Antibody mutations at the interface with a response regulatory domain

The target is a response regulatory domain-containing protein from Alphaproteobacteria: MGQSKPIGSNTILIVEGEALVRFDMTAFFEERDWRVFEAEDADQAIEVLDQRTDIRVVLIDATVSGRMDGLKLAHYVRERFPPTLLFIVSGQAPVPQEALPQRATFLPKPFDLHRVMRQIEQSPVTP

The starting antibody Fv, numbered sequentially along each chain, is: VH: QVQLQQSGPRLVRPSQTLSLTCAISGDSLSKIVIGLSWIRQSPSRGLEWLGRTFPFAPGINDYAVSVKSRITVNPDTSRNQFTLQLNSVTPEDTALYYCARHVNDNNAFAIWGQGTLVTVSS VL: QSALTQPASVSGSPGQSITISCTGTSSDVGYLNSVSWYQQHPDKAPKVLLYDVSKRPSGVSSRFSGSKSGNTASLTISGLQAEDQADYHCSSEPSPFTIVFGGGTKLTVL

Folding the sequences together gives this model.
Amino acid sequence: MGQSKPIGSNTILIVEGEALVRFDMTAFFEERDWRVFEAEDADQAIEVLDQRTDIRVVLIDATVSGRMDGLKLAHYVRERFPPTLLFIVSGQAPVPQEALPQRATFLPKPFDLHRVMRQIEQSPVTP
Amino acid sequence: QVQLQQSGPRLVRPSQTLSLTCAISGDSLSKIVIGLSWIRQSPSRGLEWLGRTFPFAPGINDYAVSVKSRITVNPDTSRNQFTLQLNSVTPEDTALYYCARHVNDNNAFAIWGQGTLVTVSS
Amino acid sequence: QSALTQPASVSGSPGQSITISCTGTSSDVGYLNSVSWYQQHPDKAPKVLLYDVSKRPSGVSSRFSGSKSGNTASLTISGLQAEDQADYHCSSEPSPFTIVFGGGTKLTVL
């Protein structure tokens, strides 16, 4: 009897306020058979996160708003969902290392989604 | 140095509401991005996590299934404190209650209050 | 529900190393690297020793170390001292919305 193949969740939450940027990122991952959830702000992101346990990757634009800003949202995700792969992106001045949550990747805009995908593929998949 | 100081009644009658307060010194709830929890301890059940709040994200709380229908945890950033309310208590809620501040970016409990022994008895 | 299983007691002599186990399931200890350990002296609040299996907060002695293999996390105390006599608790996160504790281990230093 053979063992079942491990199945990792190919599910990403993209938190990005600018519709065209969010669309481009969504299309990139959907073309690669990922399930994509979208959020324009922190409130929508939290609604998605509160209803799911299968989100593998969260990508947050640091400038989004809502009941909290993008950096606070990143800390919330890090604390509440420890296994997630967390990417924080910004077109603004670099975020100091001490302001970033632990085990998060910071990417200044513009960034290459292919490099994001390679980093995701290099990370262990939790069953 | 961050410290947590608890206050509240030590005796509560069955069916009433248990209310405890945890005051924080050495840190500001309006500035931190750290979760805060209530934990209780009894000889029969050991340590038992009850629930948490995220002061920087008001209205977002998680509660243990065993108490979810009866518990409320609220931050009060203006007074630099957070509270526990546990409704409809029974003698099985008799325990030593602790508040705790989480480790940064983690659910581990870095700093604990001194504990408040609450007895539920008629 | 899920109890993290710890031995009820362990003992050792000053200078020895001892290990306390915390065994769960693949959905808690075996799944996540979110195991934490607390020391509790009589009539005192617990004090965090380790989080994320093996990370020590500032101010915690390097005599305390942690590891995980399969569904079992371990706390090792090297160079045992009289003040290490206490209860030790492990904790884990079986889901993003829930935190559980082990039953505790009483360490006696002889």

Every structure and outcome here is a computed prediction, and none comes from a binding measurement.

Trial 1 makes light Y31R in CDR-L1, where the tyrosine only grazes target P127. The variant ranks far worse than the start and has no reliable pose. So slight a contact does not explain the drop, though a positive charge may be unwelcome here.

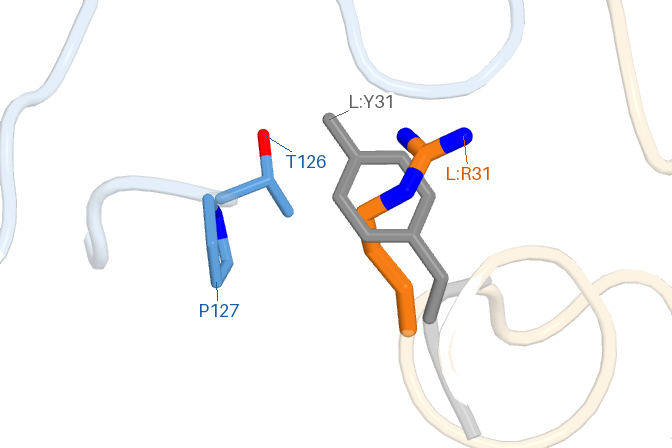
Light Y31R overlaid on the starting pose near target T126 and P127, with the old side chain gray, the new one orange and target residues blue. Throughout, dashed lines are the polar contacts of just the one model drawn; the description keeps to bonds found in a majority of the models.

Trial 2 makes light L32Y, replacing a leucine that rests against target P83. This ranks higher than the start and becomes the current lead. The tyrosine covers target P82 and P83 and hydrogen bonds to the P82 backbone and to target R103, while light Y31 now reaches P83 too. Aromatic rings stack well on prolines, which may account for the gain.

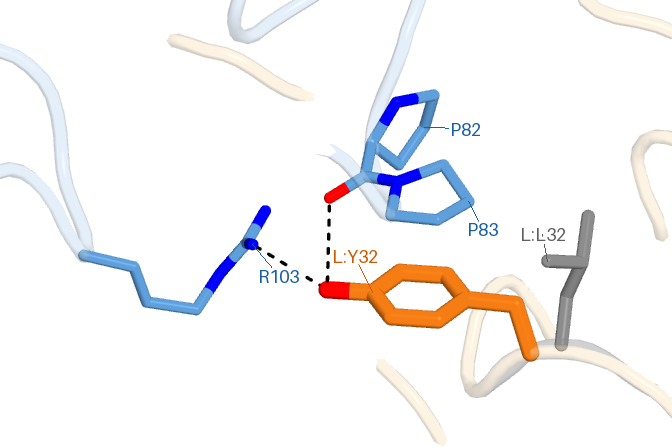
Light L32Y with target P82, P83 and R103.

Trial 3 combines light Y31R and Y32F. In the current lead, light Y31 lies against target K5, I7 and P83, and light Y32 makes the contacts just described. The pair ranks far lower, and the antibody cannot be placed with confidence. Arginine might be repelled by target K5, and phenylalanine lacks the hydrogen-bonding hydroxyl. Trial 1 makes Y31R the likelier cause, but Y32F is not tested alone.

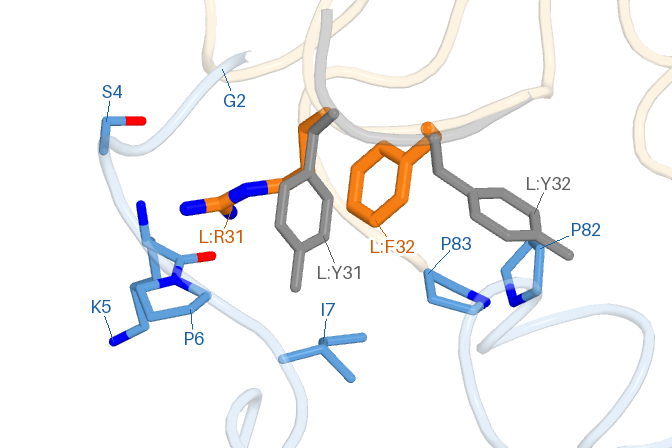
Light Y31R and Y32F overlaid on the earlier pose, with target K5, I7, P82 and P83.

Trial 4 makes light F97G in CDR-L3, removing a ring that touches target D50, R80 and F81. The variant ranks about the same, so the current lead stays. Glycine makes no lasting contact, and heavy N107 and light Y31 lose their links to target E79 and K5, respectively. Light P96 settles against target R80, perhaps compensating for the missing ring.

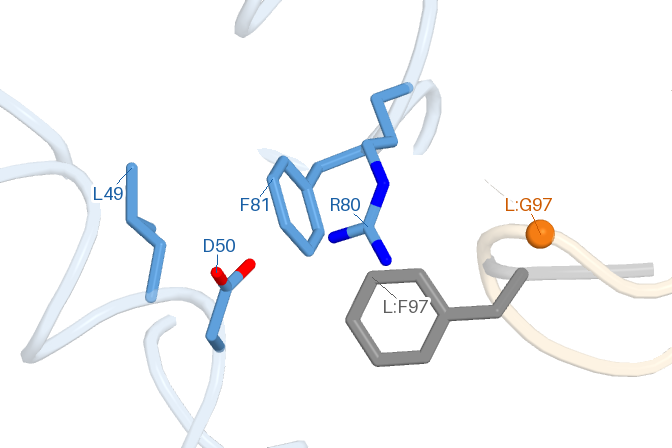
Light F97G with target L49, D50, R80 and F81.

Trial 5 pairs heavy I60T with light D52I. Heavy I60, in CDR-H2, sits against target I46 and Y76, while light D52, in CDR-L2, brushes target R103. The result ranks far worse, with no dependable pose. Threonine offers the hydrophobic patch less nonpolar surface, and losing the aspartate removes a negative charge near an arginine. Either could be responsible.

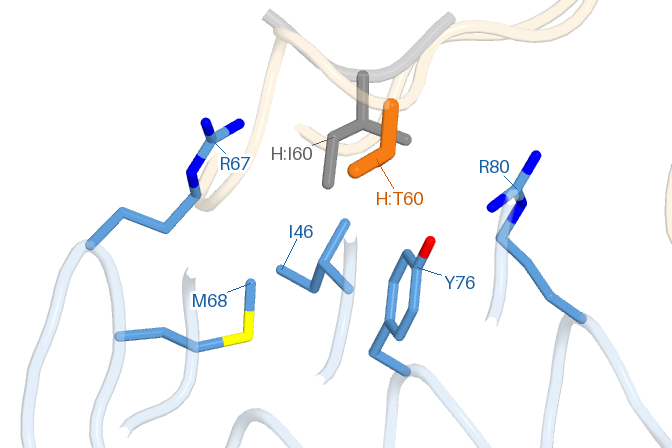
Heavy I60T overlaid on the earlier pose, with target I46, R67 and Y76.

Trial 6 makes light Y31V, shortening the side chain that meets target K5, I7 and P83. It ranks lower than the current lead. Valine holds no steady contact, and neighboring light Y32 loses its interactions with target P82 and R103. Taken with the arginine variants, this suggests that the position suits a large, uncharged ring.

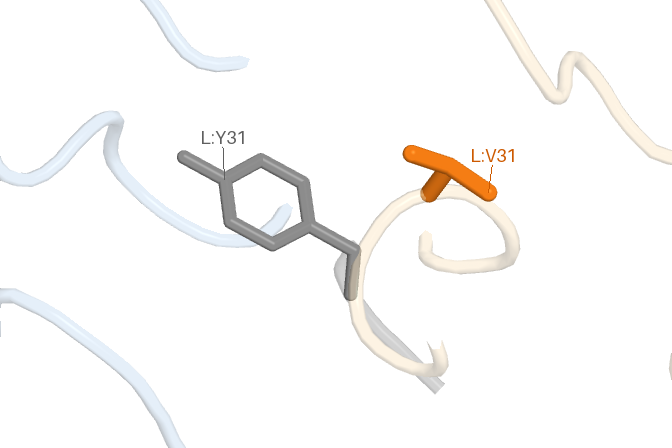
Light Y31V, with the earlier antibody overlaid on the new pose and no target residue near enough to draw.

Trial 7 makes heavy F54E in CDR-H2, where the phenylalanine lies along target E79 and R80. The variant ranks far lower and yields no trustworthy complex. The carbon stems of charged residues can be good partners for a ring. Glutamate probably gives up that packing while bringing a negative charge close to target E79.

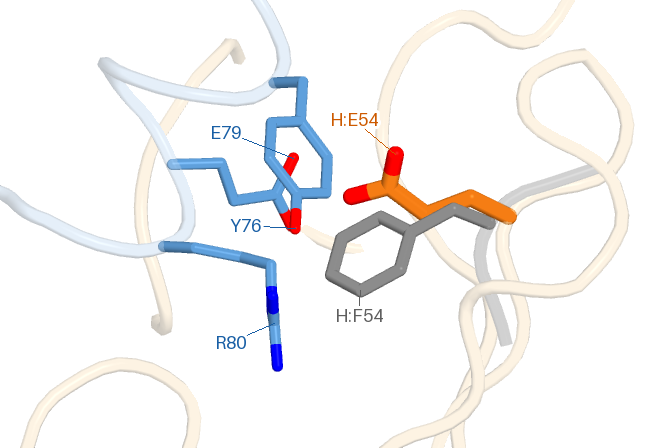
Heavy F54E overlaid on the earlier pose, with target Y76, E79 and R80.

Trial 8 makes light Y51Q at a framework position with no consistent target contact. It ranks worse. Glutamine makes no such contact either, yet light Y31 lets go of target K5 and P83, and light Y32 loses its bond to the target P82 backbone. The effect seems indirect, as though the framework tyrosine helps position the binding loops.

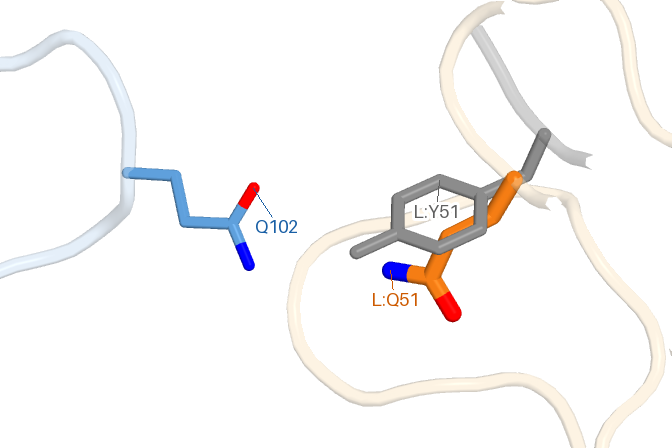
Light Y51Q with target Q102.

Trial 9 makes heavy R52W in CDR-H2, replacing an arginine close to the like charge of target R80. Tryptophan ranks far worse, and no convincing pose emerges. The contacts do not explain this, since removing a repulsion would be expected to help. The ring may be too bulky, or the arginine may support the antibody's own structure.

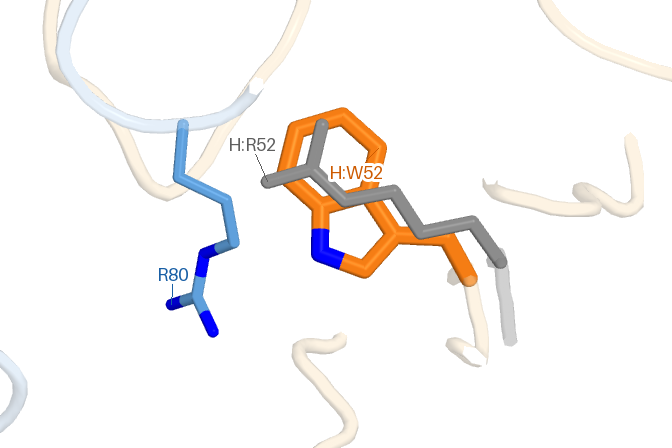
Heavy R52W with target R80.

Trial 10 makes light E93L and P94A in CDR-L3. The glutamate only skims target E79, R80 and P82, and the proline has no stable target contact. Together they rank better, and both pass into the current lead. Leucine fits against target P82, while alanine stays out of contact. Light N33 gains packing and a hydrogen bond to the backbone at target Q3, and heavy I60 reaches target R67, although heavy G35 and N107 lose their bonds to target E79 and light Y31 leaves target K5. Replacing an acid near E79 with a nonpolar group plausibly helps, but so might freeing the loop from proline.

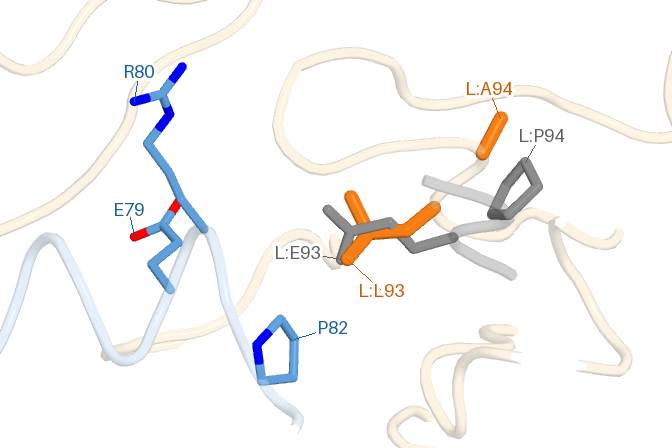
Light E93L and P94A with target E79, R80 and P82.

Trial 11 makes heavy N107R in CDR-H3, where the asparagine now lightly touches target E79 and P82. The variant ranks far lower than the current lead and has no credible pose. Although arginine could pair with E79, it may be too long for this space or repelled by nearby target R78 and R103.

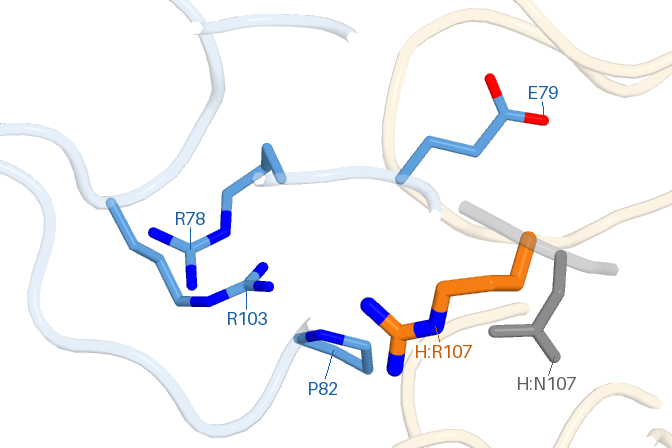
Heavy N107R with target R78, E79, P82 and R103.

Trial 12 combines heavy D105N and light P96F. Heavy D105, in CDR-H3, hydrogen bonds to target H75 and the Q102 backbone and nestles against target H75, R78 and P101. Light P96 touches target T53 and F81. The combination ranks worse. Asparagine keeps the hydrogen bonds and most of the packing, whereas phenylalanine loses the proline's contacts. That points toward P96F, but the lost charge at heavy 105 could also matter.

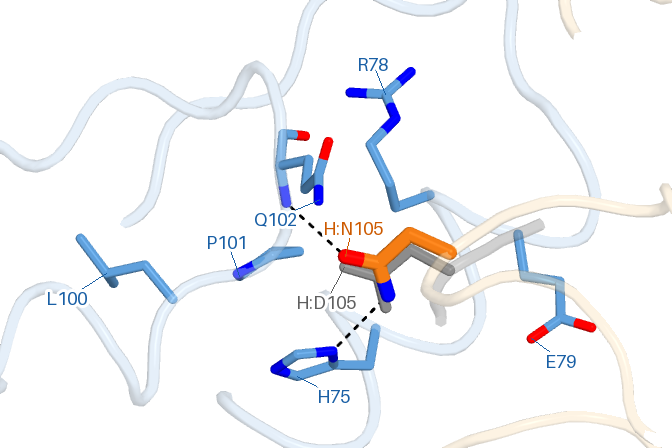
Heavy D105N with target H75, R78, P101 and Q102.

Trial 13 makes heavy D105F alone, replacing the same aspartate that links target H75 and Q102. This ranks far worse. The ring touches only H75, the pose shifts, and heavy I60 moves off target Y76 and R67 onto D50 and R80. The site probably needs a small polar group whose hydrogen bonds help hold the antibody in register.

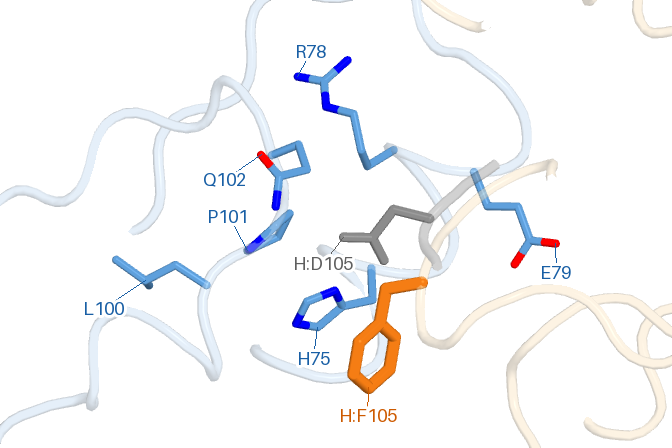
Heavy D105F with target H75, R78, P101 and Q102.

Trial 14 pairs heavy I60L with heavy D105P. The isoleucine contacts target I46, R67 and Y76, and the aspartate bonds to target H75 and Q102. Against the current lead, the pair ranks far lower. Leucine keeps the isoleucine's partners, but proline merely grazes Q102. The lost hydrogen bonds are the likelier cause, in line with trial 13, though the two mutations are not separated.

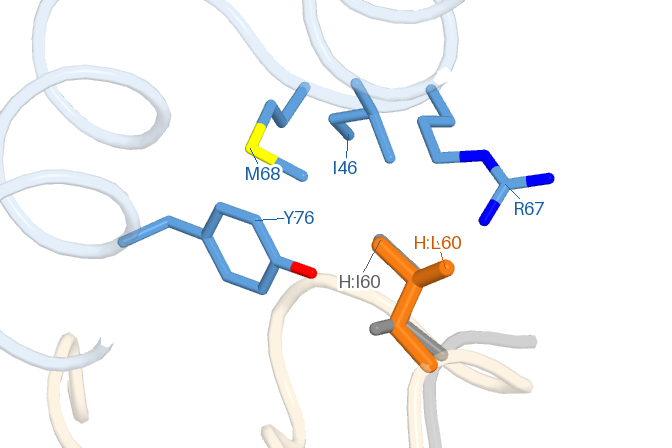
Heavy I60L with target I46, R67, M68 and Y76.

Trial 15 makes light F97D, where the ring now lies against target D50 and R80. The variant ranks lower. Aspartate finds no lasting partner, and heavy I60 loses target R67, although heavy G35 regains its bond to target E79. Because glycine is tolerated here in an earlier background, a negative charge near target D50 is a likelier explanation than loss of the ring.

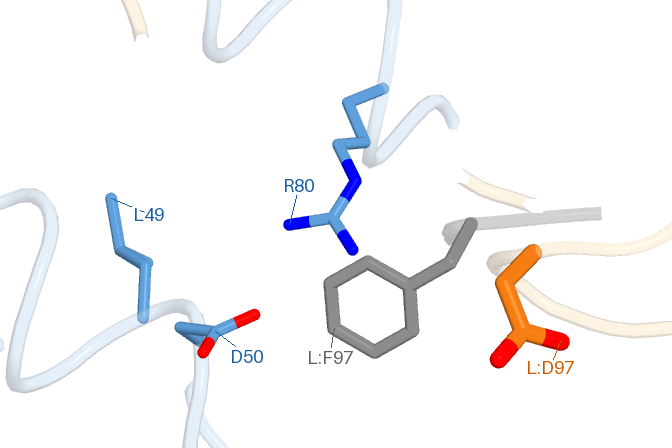
Light F97D with target L49, D50 and R80.

Trial 16 makes heavy I34G in CDR-H1, removing a side chain with no regular target contact. It ranks higher and becomes the current lead. Glycine itself hardly reaches target E79, but the backbone of neighboring heavy G35 bonds to that residue again. Heavy A57 meets target Y76, heavy I60 trades target R67 for D50, and light P96 and F97 give up some packing. Less bulk or more backbone freedom may let the heavy loops settle onto the target helix.

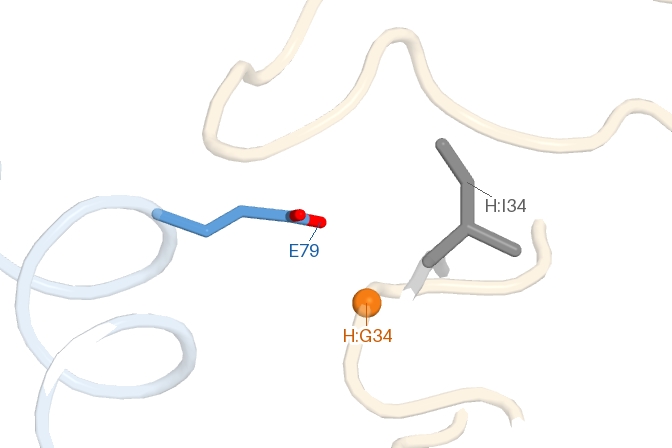
Heavy I34G with target E79.

Trial 17 combines light Y32L and F97Y. Light Y32 now rests only on target P83, and light F97 on target R80 and F81. The pair ranks about level with the current lead and is not kept. Leucine covers target P82 and P83, while the new tyrosine touches target T53 and F81 and hydrogen bonds to the backbone of target R52. The mutations may offset each other, or the ring at light 32 may matter less now that its hydrogen bonds are gone.

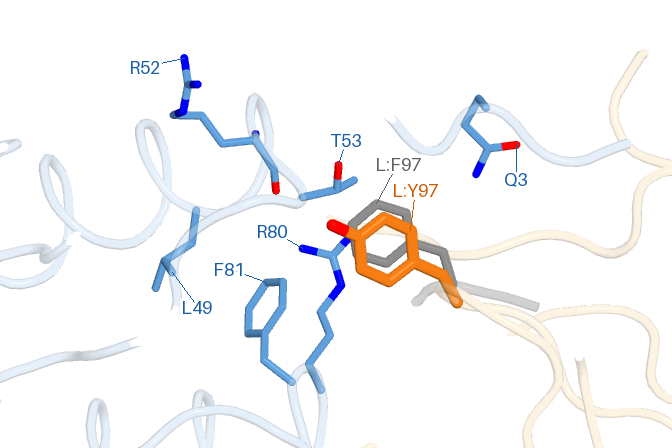
Light F97Y with target R52, T53, R80 and F81.

The best design is the one from trial 16, which carries heavy I34G and light L32Y, E93L and P94A. It ranks far higher than the start and has a confidently predicted interface. Its sequence is: VH: QVQLQQSGPRLVRPSQTLSLTCAISGDSLSKIVGGLSWIRQSPSRGLEWLGRTFPFAPGINDYAVSVKSRITVNPDTSRNQFTLQLNSVTPEDTALYYCARHVNDNNAFAIWGQGTLVTVSS VL: QSALTQPASVSGSPGQSITISCTGTSSDVGYYNSVSWYQQHPDKAPKVLLYDVSKRPSGVSSRFSGSKSGNTASLTISGLQAEDQADYHCSSLASPFTIVFGGGTKLTVL

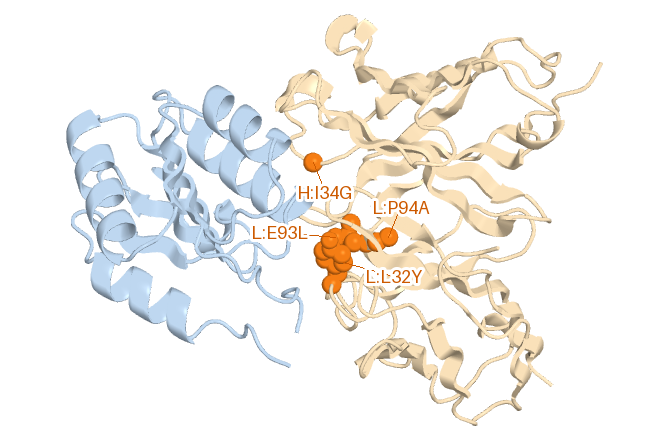
The whole final complex, with the target pale blue, the antibody pale orange and side chains that differ from the start as orange spheres.

The predictions favor a binder whose heavy chain covers the target helix running through K72, H75, Y76, E79 and R80, along with nearby target I46. Nonpolar side chains at heavy V33, F54, F56, A57 and I60 supply the packing. Heavy H102, heavy N107 and the backbone of heavy G35 hydrogen bond to target E79, and heavy D62 forms a salt bridge with target R80. A small hydrogen-bonding residue, aspartate in the best design, is favored at heavy 105 to link target H75 and Q102, and glycine is preferred over isoleucine at heavy 34.

On the light chain, the predictions favor uncharged aromatic or aliphatic side chains facing the target's N-terminal segment and its prolines P82 and P83. That means tyrosine at light 31, tyrosine at light 32 (or leucine alongside light Y97), and leucine at light 93 together with alanine at light 94. Light N33 adds hydrogen bonds to target Q3 and S4. Light 97 is more permissive, though aspartate is disfavored there.

The changes to avoid, by these predictions, are an acid at heavy 54, arginine at light 31 or heavy 107, valine at light 31, and side chains at heavy 105 that cannot hydrogen bond. Heavy R52 and light Y51 also call for caution, since neither makes an obviously helpful target contact, yet the replacement tried at each ranks lower.